Designing a minibinder against ribosomal protein uS9

The target is small ribosomal subunit protein uS9 from Digenea.

Target sequence: MQTVCNQPKEKPKAVQVFGRKKTATAVAHCKLGSGTIRVNGRPLDVLEPRPLLPKLMEPILLLGKHGLSNLDIRVRVSGGGRVAQIYAVRQAIAKSVVAFHQKYVDECSKNMIKEKFVQYDRSLLVADPRRCEPKKFGGSGARARYQKSYR

Starting binder: GEAELYRELDAVRRRLIIAMHRSEIPESRMEYFRAIGELFEAEDSGDLRRIAAAVRRGRVVLRIYTALDARYRAEQHQ

Computed backbone of the complex, before any changes:
């Protein structure tokens, strides 16, 4: 779901994307911040299994400190096994940085980052997850009256 | 109290992610995805009232759209 600010005063810059591996799904919420990355509330450095930590760090290492120093990325992952979850998180992080640059920075920086990821390992962005992005859904009224039921 | 609300937020978010992954209906997937974003934004606010409201909306989204997904699956057997 791509969103330009429809109320700029109330909506901070943020993007949300997801990554998948087998039955694991990770959703990453990326916003302006101080360069923190957390998965299920825990920092990257303490995630298990530790032998996969270098794999998880690949998108971070490819961009370097400057590529991520102004973004806070929070990931929630569910489903699958421990290995599949690491790969799902890895993909979600990579996709979130690309999406943030596409939406809020510029196309040139987005393309440079995307090319770095694809050149290294296309599974960072694999995606053809267009079937997970609704191109057309049942009109603007799909959720028309649900909001009156909430506080 | 507050600890329970954050546990509820985590549980609802986890259920939404699983439901989004399993759904075969694009409209349902989009609504699950949107509800997940609302939970992240509410959590960022630190406002317990806003968090509770987002949790309630997430539960409603789960109730409605899992029913739609179930009907779709049932129709596949006809």

All structures and binding outcomes here are predictions from modelling, not measurements.

Might E27N/E43R/D44S make the starting design a weaker binder?

Result: Yes, predicted to be weaker, with no reliable docking. On the binder's second helix, E27 has no steady contact, but E43 forms salt bridges with target R74 and R76, and D44 with K31 and R74. Removing both acids is a likely cause, though the changes are not separated. The starting design remains the incumbent, the best so far.

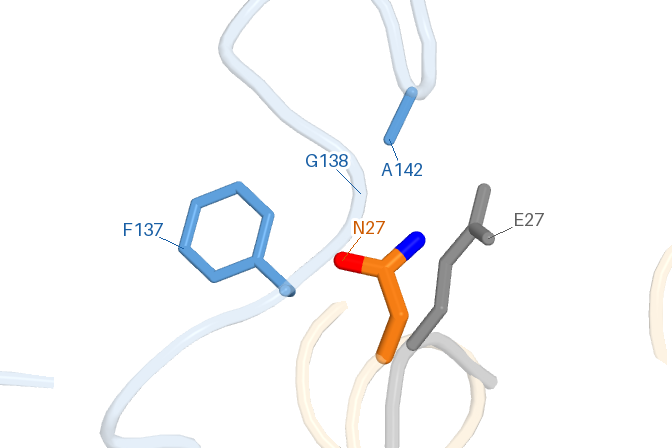
E27N overlaid on the earlier pose near target F137, G138 and A142, with the old side chain gray, the new orange and target residues blue. Throughout, dashed lines are the polar contacts of just the one model drawn; the text follows the consensus of the predictions, so the two can differ.

What does M20Y do to binding strength?

Result: Predicted strength decreases, so the change is dropped. M20, on the first helix, rests against target F18. Tyrosine leaves the pose uncertain, perhaps because its polar hydroxyl suits this greasy spot poorly.

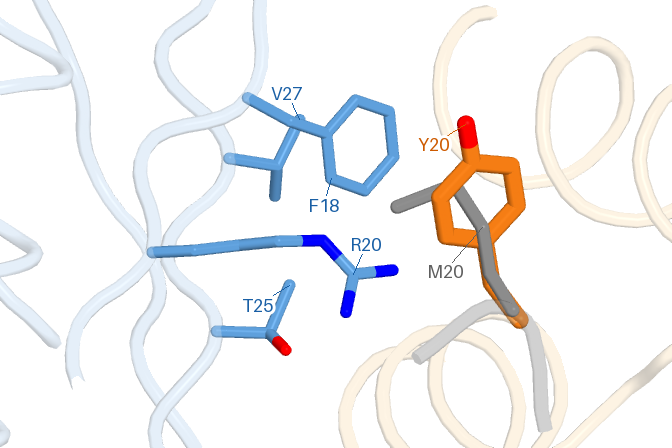
M20Y with target F18, R20, T25 and V27.

Assume I17V is introduced. Is binding predicted to drop?

Result: No, it stays about level. I17, on the first helix, lies across target strand residues T25, V27, R76 and S78. The smaller valine keeps only the last two. The pose shifts, costing E43 its bridge to target R76, but binder H21 gains a hydrogen bond to the T23 backbone and binder F33 reaches V27, which may compensate. The incumbent keeps isoleucine.

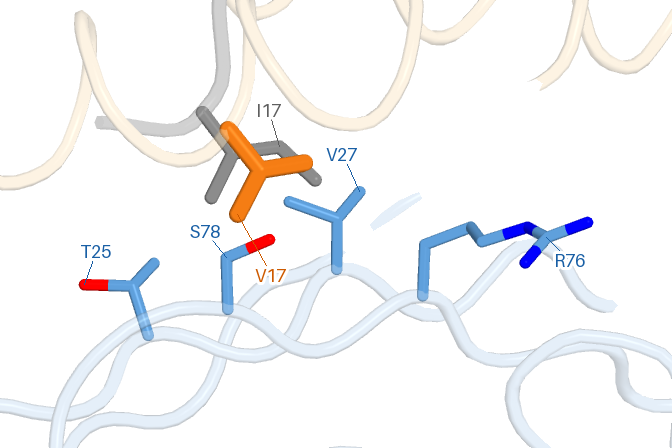
I17V with target T25, V27, R76 and S78.

Verdict on R13P?

Result: Strongly beneficial in the prediction. Binder R13, on the first helix, presses against target R76, putting two positive charges together. Proline keeps the contact without the repulsion, which probably outweighs its usual cost to a helix. The pose shifts: binder I17, F33 and F40 gain target V77, V27 and Q16 respectively, while some contacts fade, including M20's with target F18. This variant becomes the incumbent.

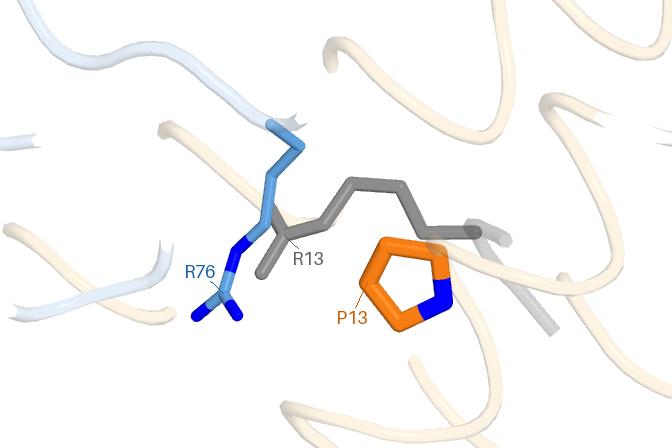
R13P with target R76.

Would R14L/F33M/F40R weaken the incumbent?

Result: Yes, predicted binding is far weaker, and the variant is discarded. Binder R14 only grazes the target, but F33 covers target Q16, V17, F18 and V27, and F40 covers Q16, V27, H29, R74, V75 and R76. No dependable complex emerges. Losing both second-helix rings and adding a positive charge beside target arginines could each contribute.

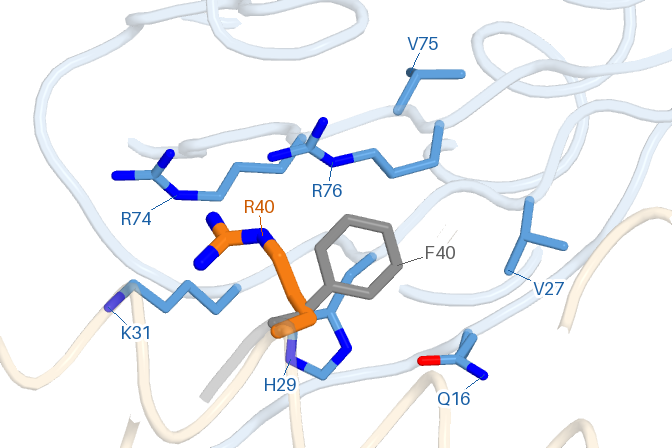
F40R overlaid on the earlier pose, with target Q16, V27, H29, K31, R74, V75 and R76.

How does F33L alone affect binding?

Result: Predicted strength falls sharply, and F33 stays. Besides its packing, binder F33 shares a backbone hydrogen bond with target Q16. Leucine is also hydrophobic, yet gives no settled pose, suggesting that this stretch of strand needs a broad, flat ring.

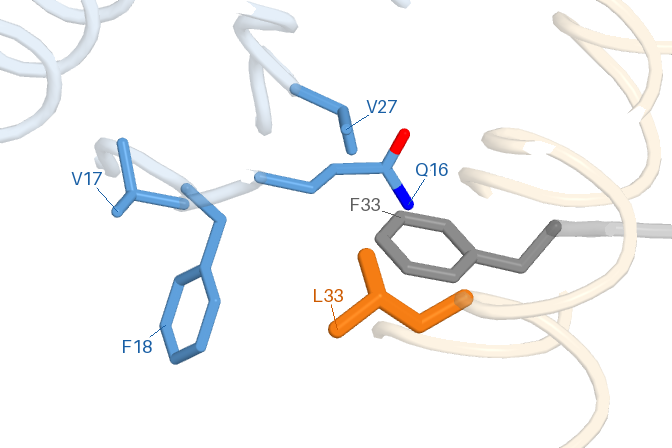
F33L with target Q16, V17, F18 and V27.

Suppose I17H is made. Is binding expected to drop?

Result: Yes, steeply, so the incumbent stands. Binder I17 now touches target T25, V27, R76, V77 and S78, and with histidine the model cannot place the binder with confidence. A polar ring probably fits badly where a branched hydrocarbon nestles against the strands.

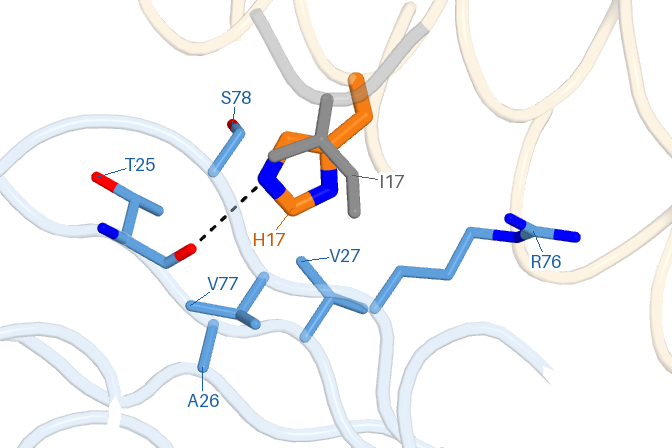
I17H with target T25, A26, V27, R76, V77 and S78.

And the verdict on I17V, now that P13 is present?

Result: Predicted to be detrimental, and not kept. Valine holds target T25, V27, R76 and S78 but loses V77. Binder L9 and R14 gain backbone hydrogen bonds to target R76 and S78, and M20 regains F18, apparently without making up for it. A change that is neutral in one design can be costly in another.

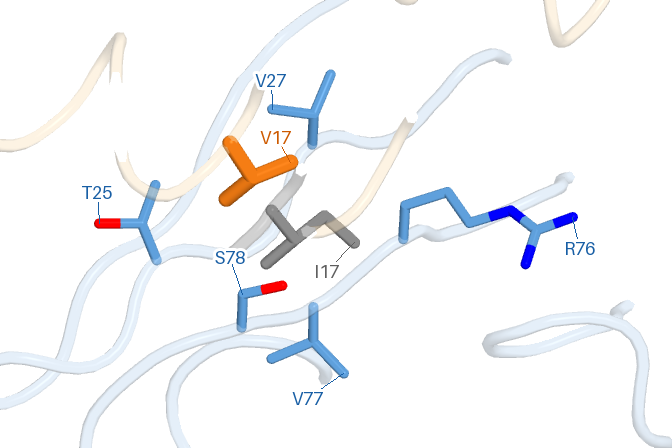
I17V with target T25, V27, R76, V77 and S78.

Does F33N make for a weaker binder?

Result: Yes, much weaker by prediction, so F33 is retained. Small, polar asparagine replaces the ring lying over target Q16, V17, F18 and V27, and the docking becomes unreliable. As with leucine, lost aromatic surface is the likely reason.

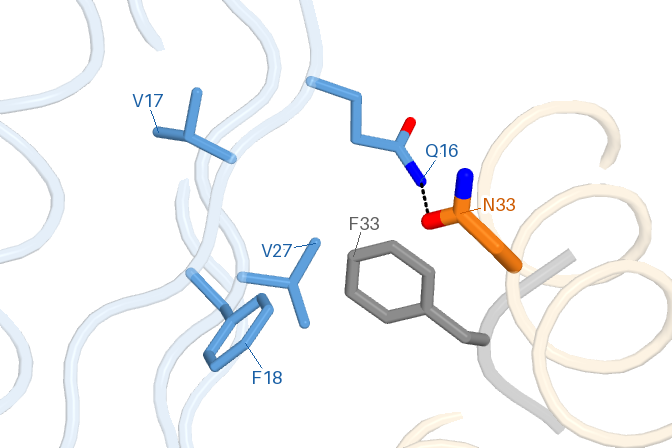
F33N with target Q16, V17, F18 and V27.

What is the impact of I36K/E41R/D44N?

Result: Computed binding strength decreases greatly, and the changes are dropped. On the second helix, I36 touches target V27, E41 touches H29, and D44 pairs with K31 and R74. The variant has no trustworthy pose. Making this helix more positive opposite a basic surface plausibly hurts, but no single change can be blamed.

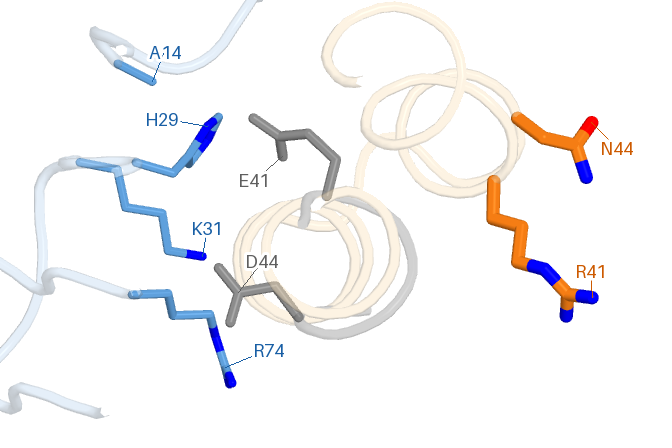
D44N and E41R overlaid on the earlier pose, with target A14, H29, K31 and R74.

If E43R is introduced by itself, is binding predicted to drop?

Result: Yes, by a wide margin, so E43 stays. This binder glutamate bridges target R74 and R76, and with arginine the binding position is unresolved. The reversal presumably turns attraction into repulsion.

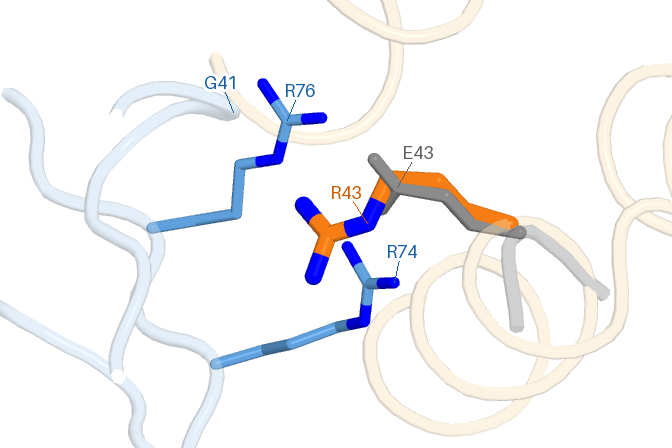
E43R overlaid on the earlier pose, with target G41, R74 and R76.

Verdict on M20F?

Result: Predicted to be beneficial, making this the incumbent. Binder M20 only brushes target R20, T25 and V27, whereas phenylalanine settles against F18 and T25. The ring seems to fill space that methionine leaves open. Tyrosine's earlier loss may reflect its hydroxyl, or the different pose before R13P.

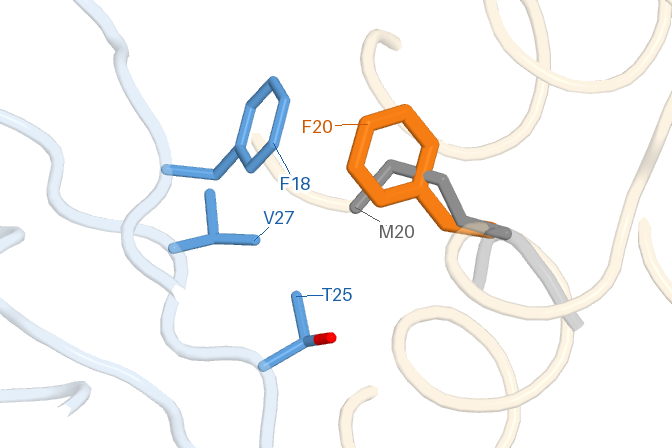
M20F with target F18, T25 and V27.

Could R14E/F20M/D44E leave the binder weaker?

Result: Yes, far weaker in the model, and the incumbent holds. Binder E14 touches target S78 but lacks R14's backbone hydrogen bond to it, and M20 gives up the packing against target F18 and T25. Binder E44 keeps the salt bridge to K31, loses the one to R74, and sits near the target's like-charged D72. Undoing M20F probably contributes, and the longer acid may too.

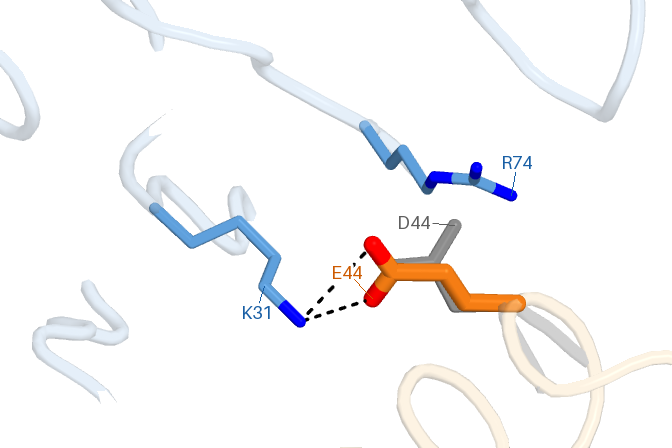
D44E with target K31 and R74, the old binder overlaid on the new pose.

What effect does V12A have on binding strength?

Result: Predicted strength decreases greatly, and V12 stays. This first-helix residue has no steady target contact, so the contacts do not explain why the pose becomes doubtful. Valine may support the binder's own fold.

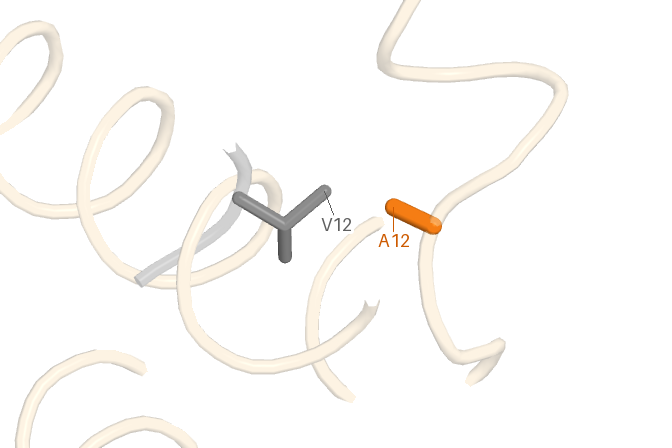
V12A overlaid on the earlier pose, with no target residue close enough to draw.

Assume I17Y is introduced. Is binding expected to drop?

Result: Yes, heavily, and I17 is kept. Isoleucine fits against target T25, V27, R76 and S78, while tyrosine yields no convincing arrangement. Like histidine, it is probably too bulky and polar for this site.

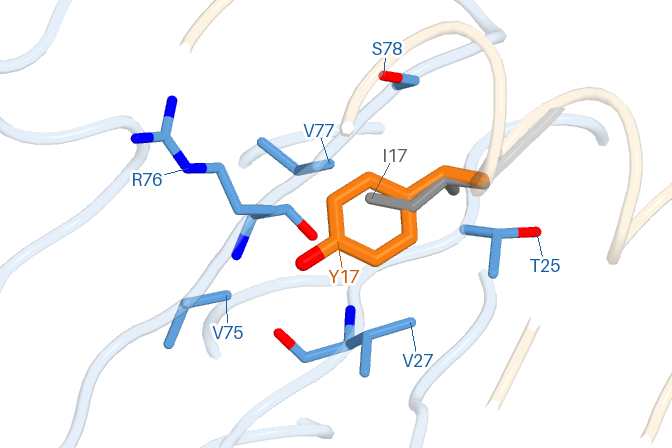
I17Y overlaid on the earlier pose, with target T25, V27, V75, R76, V77 and S78.

Verdict on P13F/R14E/H21N?

Result: Predicted to be beneficial, and all three first-helix changes carry forward. Binder F13 keeps proline's contact with target R76, while E14 only skims S78, without R14's hydrogen bond. Binder N21 preserves H21's hydrogen bonds to target R20 and T25 and leans on T25 instead of T23. Binder E41 gains a hydrogen bond to target H29, although E43 loses R74 and F40 loses Q16. Phenylalanine may suit both the helix and the neighbouring arginine better than proline, but the credit cannot be assigned to one change.

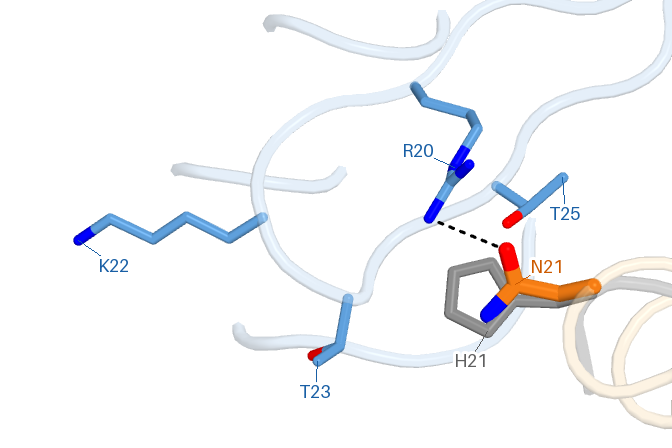
H21N with target R20, K22, T23 and T25.

This last variant is the best overall. It carries R13F/R14E/M20F/H21N, has a confidently modelled interface, and is predicted to bind far better than the start.

Final binder: GEAELYRELDAVFERLIIAFNRSEIPESRMEYFRAIGELFEAEDSGDLRRIAAAVRRGRVVLRIYTALDARYRAEQHQ

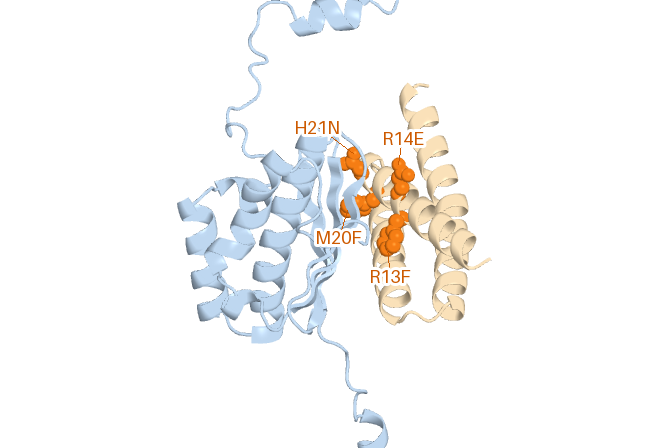
The final complex, with the target pale blue, the binder pale orange and side chains that differ from the start as orange spheres.

The predictions favor a binder that covers the target's strands with hydrophobic side chains and meets their basic residues with acids. On the first helix, that means isoleucine at 17 over target T25, V27, R76 and S78, phenylalanine at 20 against F18, and an uncharged residue at 13 beside R76. On the second, it means phenylalanine at 33 over target Q16 to F18 and V27. Binder I36 and F40 extend this packing, though neither is tested alone.

Around that core, the favored design pairs D10 and E43 with target R76, and D44 with K31 and R74, while N21 hydrogen-bonds to target R20 and T25, and E41 to H29. Of these positions, only 43 is tested alone. The predictions argue against positive charge facing target R74 and R76, polar rings at binder positions 17 and 20, giving up the ring at 33, and shrinking I17 or V12, even though V12 makes no steady contact with the target.